Interviewer: What surface of the target does the binder cover?

Designer: A helical face of a spore coat protein from Bacillales, where small and hydrophobic side chains lie among polar groups and lysines. The binder is a nanobody. All structures and outcomes here come from computed models and comparisons between them, not from measurement.

Interviewer: The target sequence is: MKNNGLAMHETLDVHEMLTFKNVCCTKSATMQALVSDPDLQALLQQDVQVSKKHIQELQGLLSRANLQ

The starting nanobody, numbered sequentially rather than by an antibody scheme, is: QVQLQESGGGLVQPGGSLRLSCAASGFTLDNYSLYWVRQAPGEGREWVSVIIVPDGEIYYADSVKGRFTIARDNVKNTLYLLMDSLKSDDTAVYYCAALVVNYYNGDPTQHWGQGTQVTVSS

Predicted starting complex, target first:
Amino acid sequence: MKNNGLAMHETLDVHEMLTFKNVCCTKSATMQALVSDPDLQALLQQDVQVSKKHIQELQGLLSRANLQ
Amino acid sequence: QVQLQESGGGLVQPGGSLRLSCAASGFTLDNYSLYWVRQAPGEGREWVSVIIVPDGEIYYADSVKGRFTIARDNVKNTLYLLMDSLKSDDTAVYYCAALVVNYYNGDPTQHWGQGTQVTVSS
Repeated sequence: MKNNGLAMHETLDVHEMLTFKNVCCTKSATMQALVSDPDLQALLQQDVQVSKKHIQELQGLLSRANLQ
Repeated sequence: QVQLQESGGGLVQPGGSLRLSCAASGFTLDNYSLYWVRQAPGEGREWVSVIIVPDGEIYYADSVKGRFTIARDNVKNTLYLLMDSLKSDDTAVYYCAALVVNYYNGDPTQHWGQGTQVTVSS
């Protein structure tokens, strides 16, 4: 059961994480356009790319939950 | 259709003031990070000021601190840049921009205006 789907509280937790990730990723993408330090710029670029993958993975979990 | 339209540029004497407007259509500004950049002839784009989500934190480039003010009017769906104490170095095309990360796929979405010319000369 839990391996093939999300419990109700887990579905709610995923929605909360998506909201948080979306806001944080938007901030990092904005800051990437503003900073000039090359090391910080590289960290922000990496953060945006990792966050995109996490958003897609969390959306995938929600799609699996909806099917059940 | 999504569009940002700048206006309010023009010719002004050193020490003068201008207010730039950036009207959004086809989307609302309230969830976007919003910023102004400028590009002088033969140079790259230089950021000027930004309002960053989610807190609405405001930052200015060192070159404009104390002289420029960024503001957002969500009712009019318009971003503003109030420029005071203008100098010849402020001569540039000014662009507004809006950025958000798509909630469903994580892609950054960025919209740009067409630009408005500001010329500071005696």

What does S33D do in CDR1?

Designer: Predicted binding is weaker. Binder Ser33 hydrogen-bonds to target Thr30 and rests against it, while the mutant has no reliable pose. A larger, charged group probably fits poorly there.

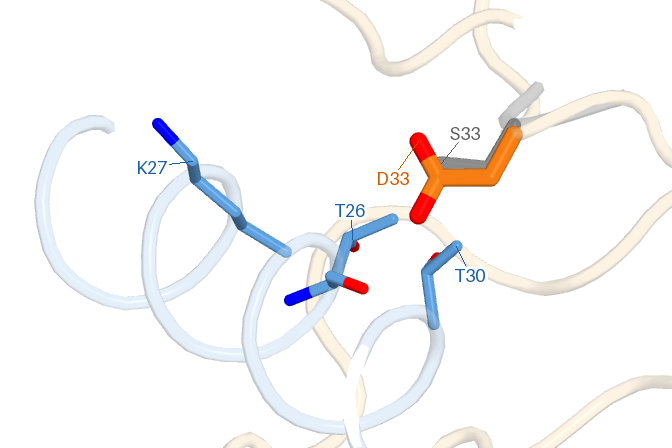
S33D laid onto the earlier pose, with the old side chain gray, the new one orange, and target Thr26, Lys27 and Thr30 blue. Throughout, dashed lines are the polar contacts of just the one model drawn; the text goes by what most predictions agree on, which may be fewer bonds.

Interviewer: And Y104S/D107E in CDR3?

Designer: The calculation disfavors it. Binder Tyr104 grazes target Ile55 and Gln59, and binder Asp107 forms a salt bridge with target Lys52. The mutant cannot be placed confidently, and neither mutation can be blamed alone.

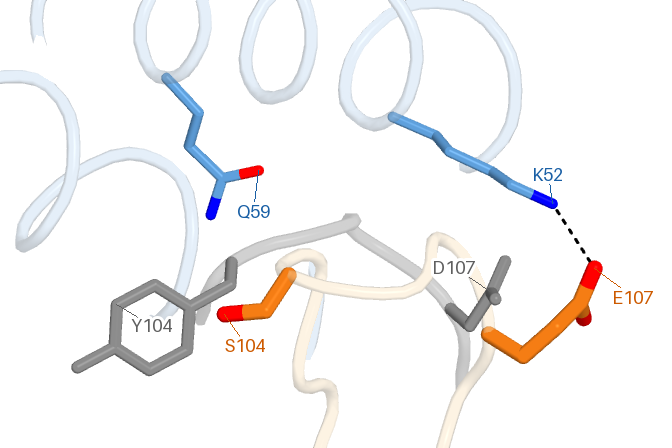
Y104S/D107E with target Lys52 and Gln59.

Interviewer: What about L99Y, also in CDR3?

Designer: The modelled interaction gets weaker. Binder Leu99 sits against target Ala29, and with tyrosine the pose becomes uncertain. The ring may need more room than the helix leaves.

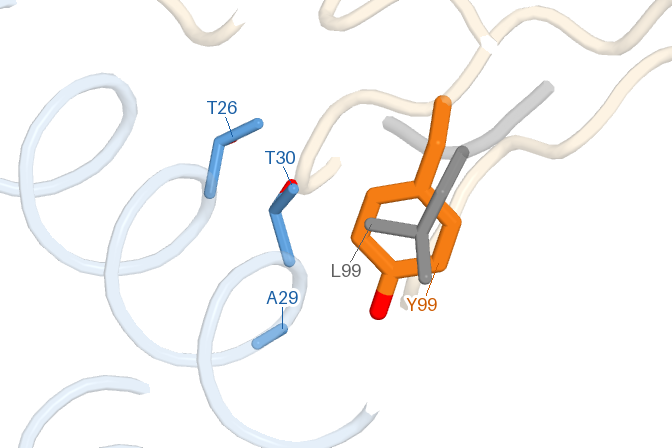
L99Y with target Thr26, Ala29 and Thr30.

Interviewer: How does N105T/Q110W fare in that loop?

Designer: The modelled interface improves, making this the baseline. Binder residue 105 keeps its backbone hydrogen bond to target Gln56, and residue 110 has no steady contact before or after. Elsewhere, binder Tyr35 replaces Ser33 in bonding to target Thr30, framework Trp47 gains packing and a hydrogen bond with target Ala33, and binder Val50 leaves target Leu34. The interface seems to resettle, though which mutation drives that is unclear.

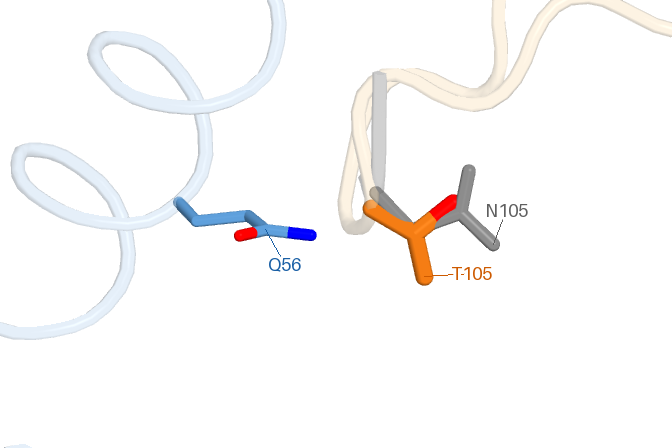
N105T with target Gln56.

Interviewer: What happens with D55Q/D107S, spanning CDR2 and CDR3?

Designer: Predicted binding is much weaker. The binder's two aspartates form salt bridges with target Lys27 and Lys52, respectively. Neutral replacements leave no dependable pose, suggesting that at least one charge pair matters.

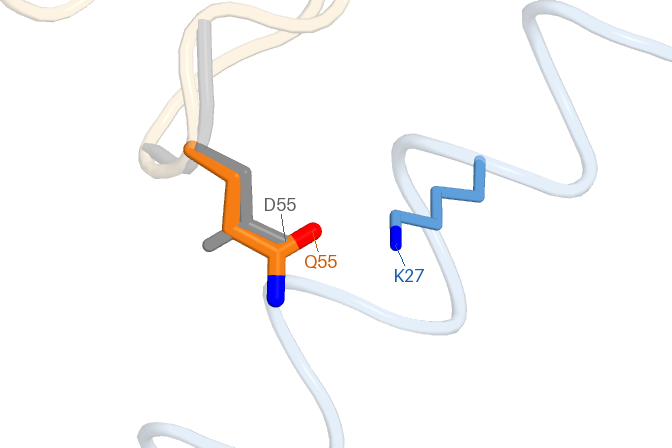
D55Q laid onto the earlier pose, with target Lys27.

Interviewer: And E57D/D107E, in the same loops?

Designer: This pair is predicted to strengthen binding and is carried forward. Binder residue 57 still pairs with target Lys27, and 107 with target Lys52, while binder Val50 loses contact with target Thr30. Shortening one acid and lengthening the other may improve their reach. Glu107 is evidently acceptable here, which casts some suspicion on Y104S in the earlier pair.

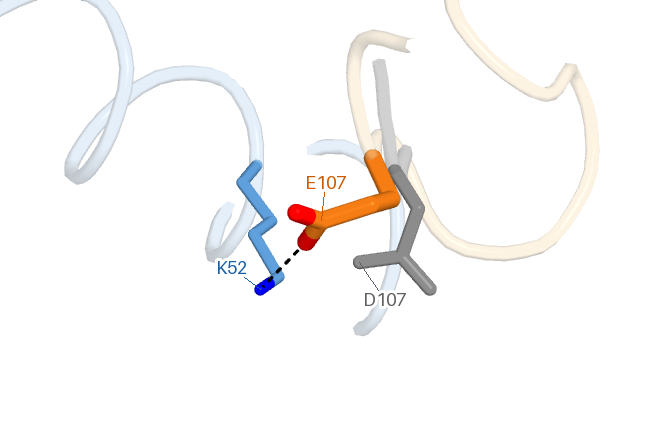
D107E with target Lys52.

Interviewer: What does Y35F do in CDR1?

Designer: The modelled interaction gets stronger, and it joins the baseline. Without its hydroxyl, the binder's ring loses the hydrogen bond to target Thr30 but lies against both Thr30 and Leu34. Binder Ser33 regains its bond to that threonine, and binder Val50 returns to that leucine. Serine may be the better polar partner.

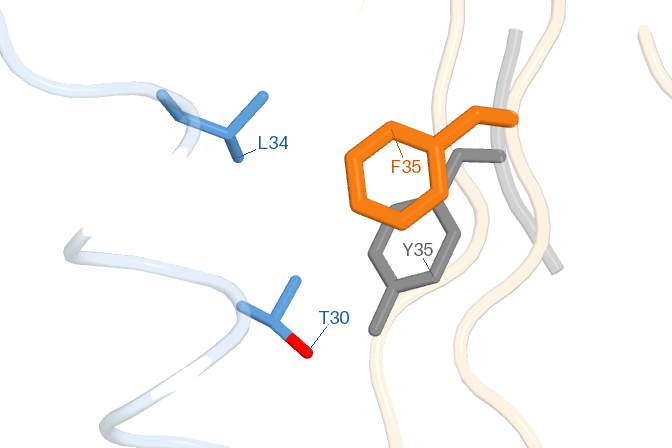
Y35F with target Thr30 and Leu34.

Interviewer: How about L99F/V100L in CDR3?

Designer: The modelled interface deteriorates sharply, with no trustworthy pose. Binder Leu99 contacts target Ala29 and Thr30, whereas binder Val100 only brushes target Thr26. As with L99Y, a ring may crowd the helix, although V100L could contribute.

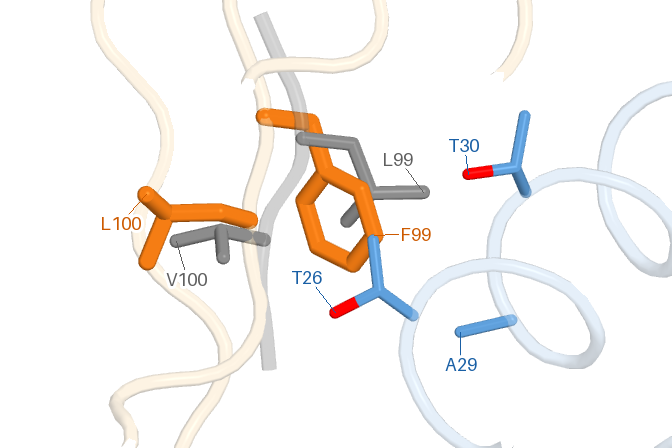
L99F/V100L with target Thr26, Ala29 and Thr30.

Interviewer: And F35I, back in CDR1?

Designer: Predicted binding is about the same, so binder Phe35 stays. Isoleucine trades the ring's packing for glancing contact with target Ala33 and Leu34. Other contacts shift both ways and may cancel: binder Trp110 reaches target Thr30, for example, while binder Val101 loses its backbone bond to target Thr26.

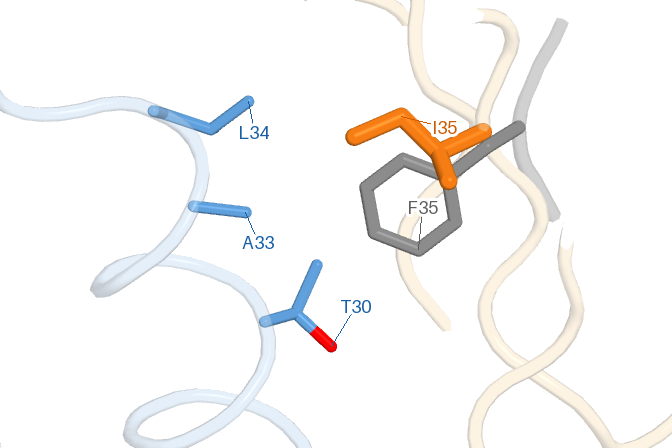
F35I with target Thr30, Ala33 and Leu34.

Interviewer: What about V101I in CDR3?

Designer: The calculation shows no real preference, and valine remains. Both residues rest on target Cys25 and Thr26 and make backbone hydrogen bonds to target Asn22 and Thr26. The extra carbon appears tolerated.

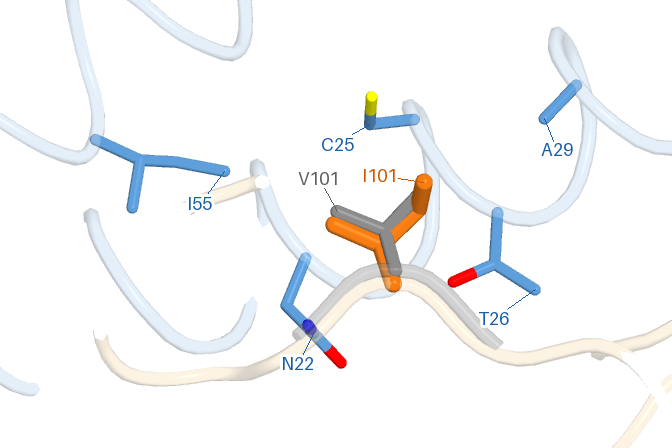
V101I with target Asn22, Cys25, Thr26, Ala29 and Ile55.

Interviewer: And V101L?

Designer: It is predicted to weaken binding greatly. Leucine keeps only the contact with target Cys25, losing both backbone bonds. Since it matches isoleucine in size, shape is the likely cause: valine and isoleucine branch at the beta carbon, which may hold the backbone in its bonding position.

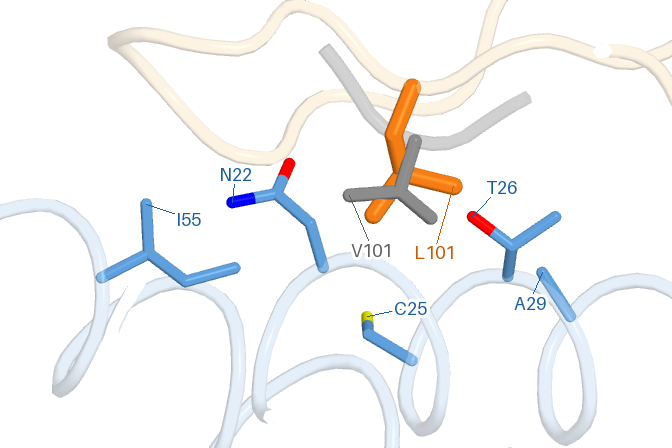
V101L with target Asn22, Cys25, Thr26, Ala29 and Ile55.

Interviewer: What does the neighboring N102V do?

Designer: The modelled interaction gets much weaker. Either side chain just skims target Asn22. Binder Ile52 loses contact with target Lys27, but that also happens with V101I, so the contacts don't explain this result.

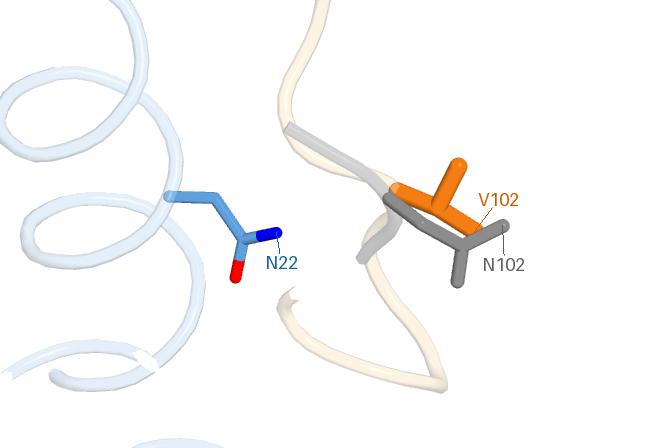
N102V with target Asn22.

Interviewer: How does N31H/W110I fare, in CDR1 and CDR3?

Designer: It is disfavored by the calculation. Binder residue 31 has no stable contact either way. Binder Trp110 by now leans on target Ala33, which isoleucine hardly reaches. The binder also loses Ser33's bond and Ile52's packing at target Thr30, and Val53's contact with target Thr26. Removing the large ring may matter, but that mutation isn't isolated.

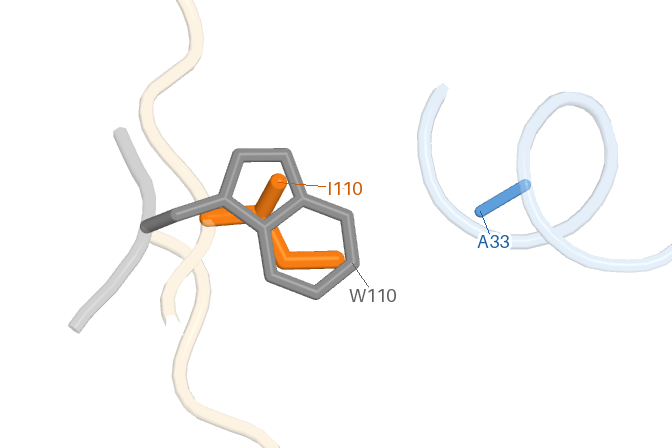
W110I with target Ala33.

Interviewer: And Y104W/W110D in CDR3?

Designer: Predicted binding is far weaker, and no clear pose emerges. The mutant enlarges a ring at the fringe of target Ile55 and Gln59, and puts a charge where tryptophan meets the nonpolar target Ala33. Either could be costly.

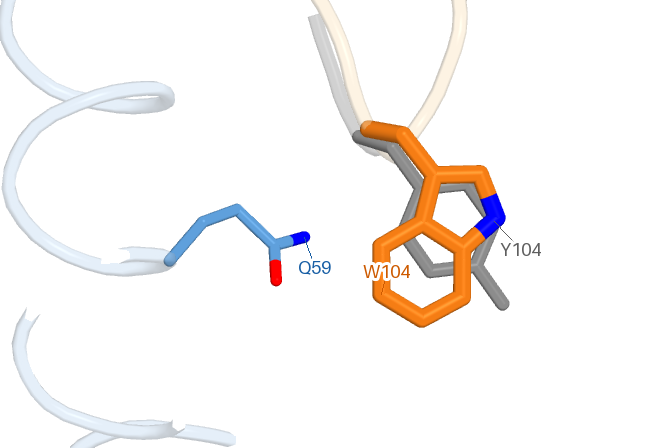
Y104W with target Gln59.

Interviewer: What happens with L29S in CDR1?

Designer: Predicted binding is stronger, giving a new baseline. Neither side chain steadily touches the target, so the effect is presumably indirect, perhaps through loop shape. Binder Asn31 and Pro54 gain contacts with target Asn22 and Thr26, respectively, and binder Asp57 recovers a lapsed salt bridge to target Lys27. The binder's Phe35, Val53 and Leu99 each lose some packing.

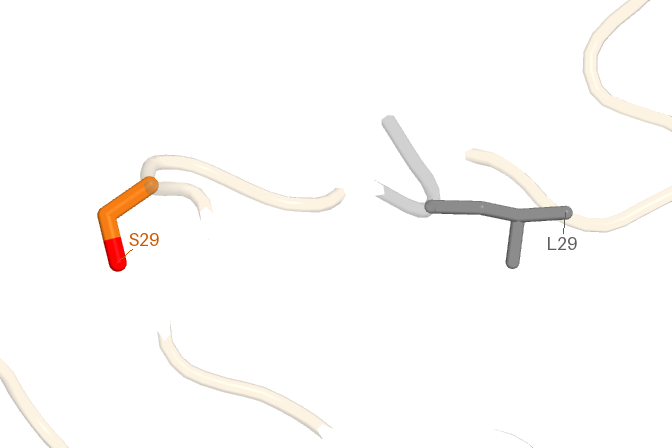
L29S, with the old binder laid onto the new pose and no target residue near enough to draw.

Interviewer: What about D55V in CDR2?

Designer: The modelled interaction is essentially unchanged, so aspartate stays. Valine gives up the salt bridge and packing with target Lys27 and merely grazes target Val23. Binder Asp57 may be enough to satisfy that lysine.

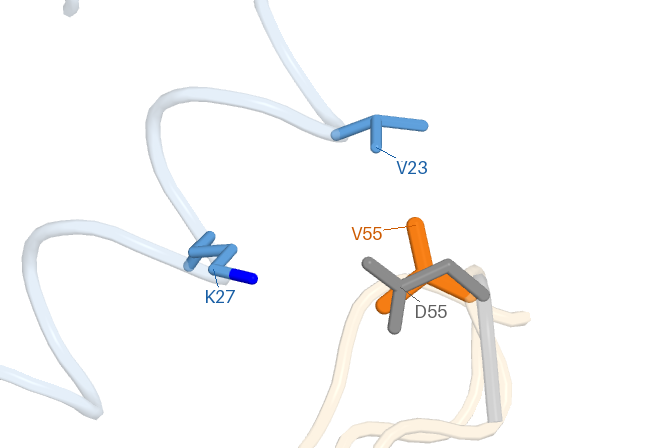
D55V with target Val23 and Lys27.

Interviewer: And Y59M/Y103G, in CDR2 and CDR3?

Designer: Predicted binding holds roughly level, and the baseline stands. Binder Met59 keeps tyrosine's contact with target Leu34 but not target Met31. Binder Gly103 loses the contacts with target Leu18 and Asn22, yet retains the backbone bond to target Gln59. Both rings may be dispensable, unless the mutations offset each other.

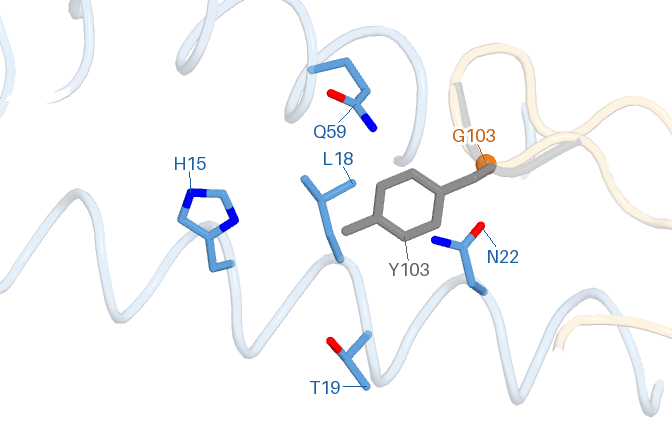
Y103G with target His15, Leu18, Thr19, Asn22 and Gln59.

Interviewer: Which design comes out best overall?

Designer: The one carrying L29S/Y35F/E57D/N105T/D107E/Q110W. Its predicted binding is far stronger than the starting nanobody's, and its interface is modelled with confidence.

Its sequence is: QVQLQESGGGLVQPGGSLRLSCAASGFTSDNYSLFWVRQAPGEGREWVSVIIVPDGDIYYADSVKGRFTIARDNVKNTLYLLMDSLKSDDTAVYYCAALVVNYYTGEPTWHWGQGTQVTVSS

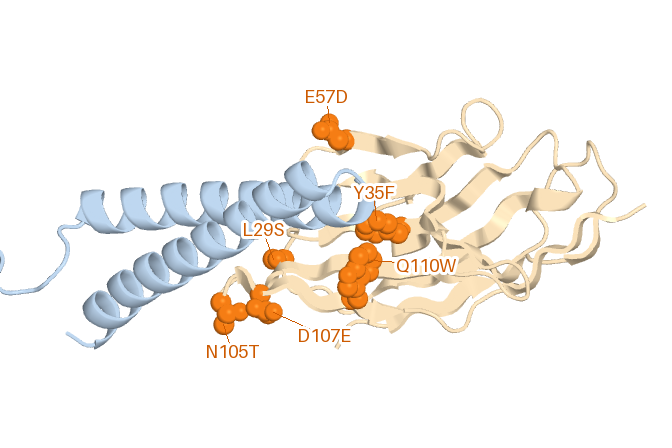
The whole final complex, with the target pale blue, the binder pale orange, and side chains that differ from the start as orange spheres.

Interviewer: So what does this target want from a binder?

Designer: The predictions favor a close fit along the target helix from Asn22 to Leu34. On the binder, that means beta-branched valine or isoleucine at 101, leucine at 99, and a small hydrogen-bonding serine at 33 beside nonpolar phenylalanine or isoleucine at 35. They also favor asparagine at 102, serine at 29 and probably tryptophan at 110, although that position never changes alone.

Around this core, the models favor acids at binder positions 57 and 107, facing target Lys27 and Lys52, and retain backbone bonds from binder 103 and 105 to target Gln59 and Gln56. The binder's side chains at 55, 59 and 103 look more forgiving.

The calculations argue against aspartate at binder position 33, aromatic rings at 99, leucine at 101, valine at 102, and removing the charges at 55 and 107 together.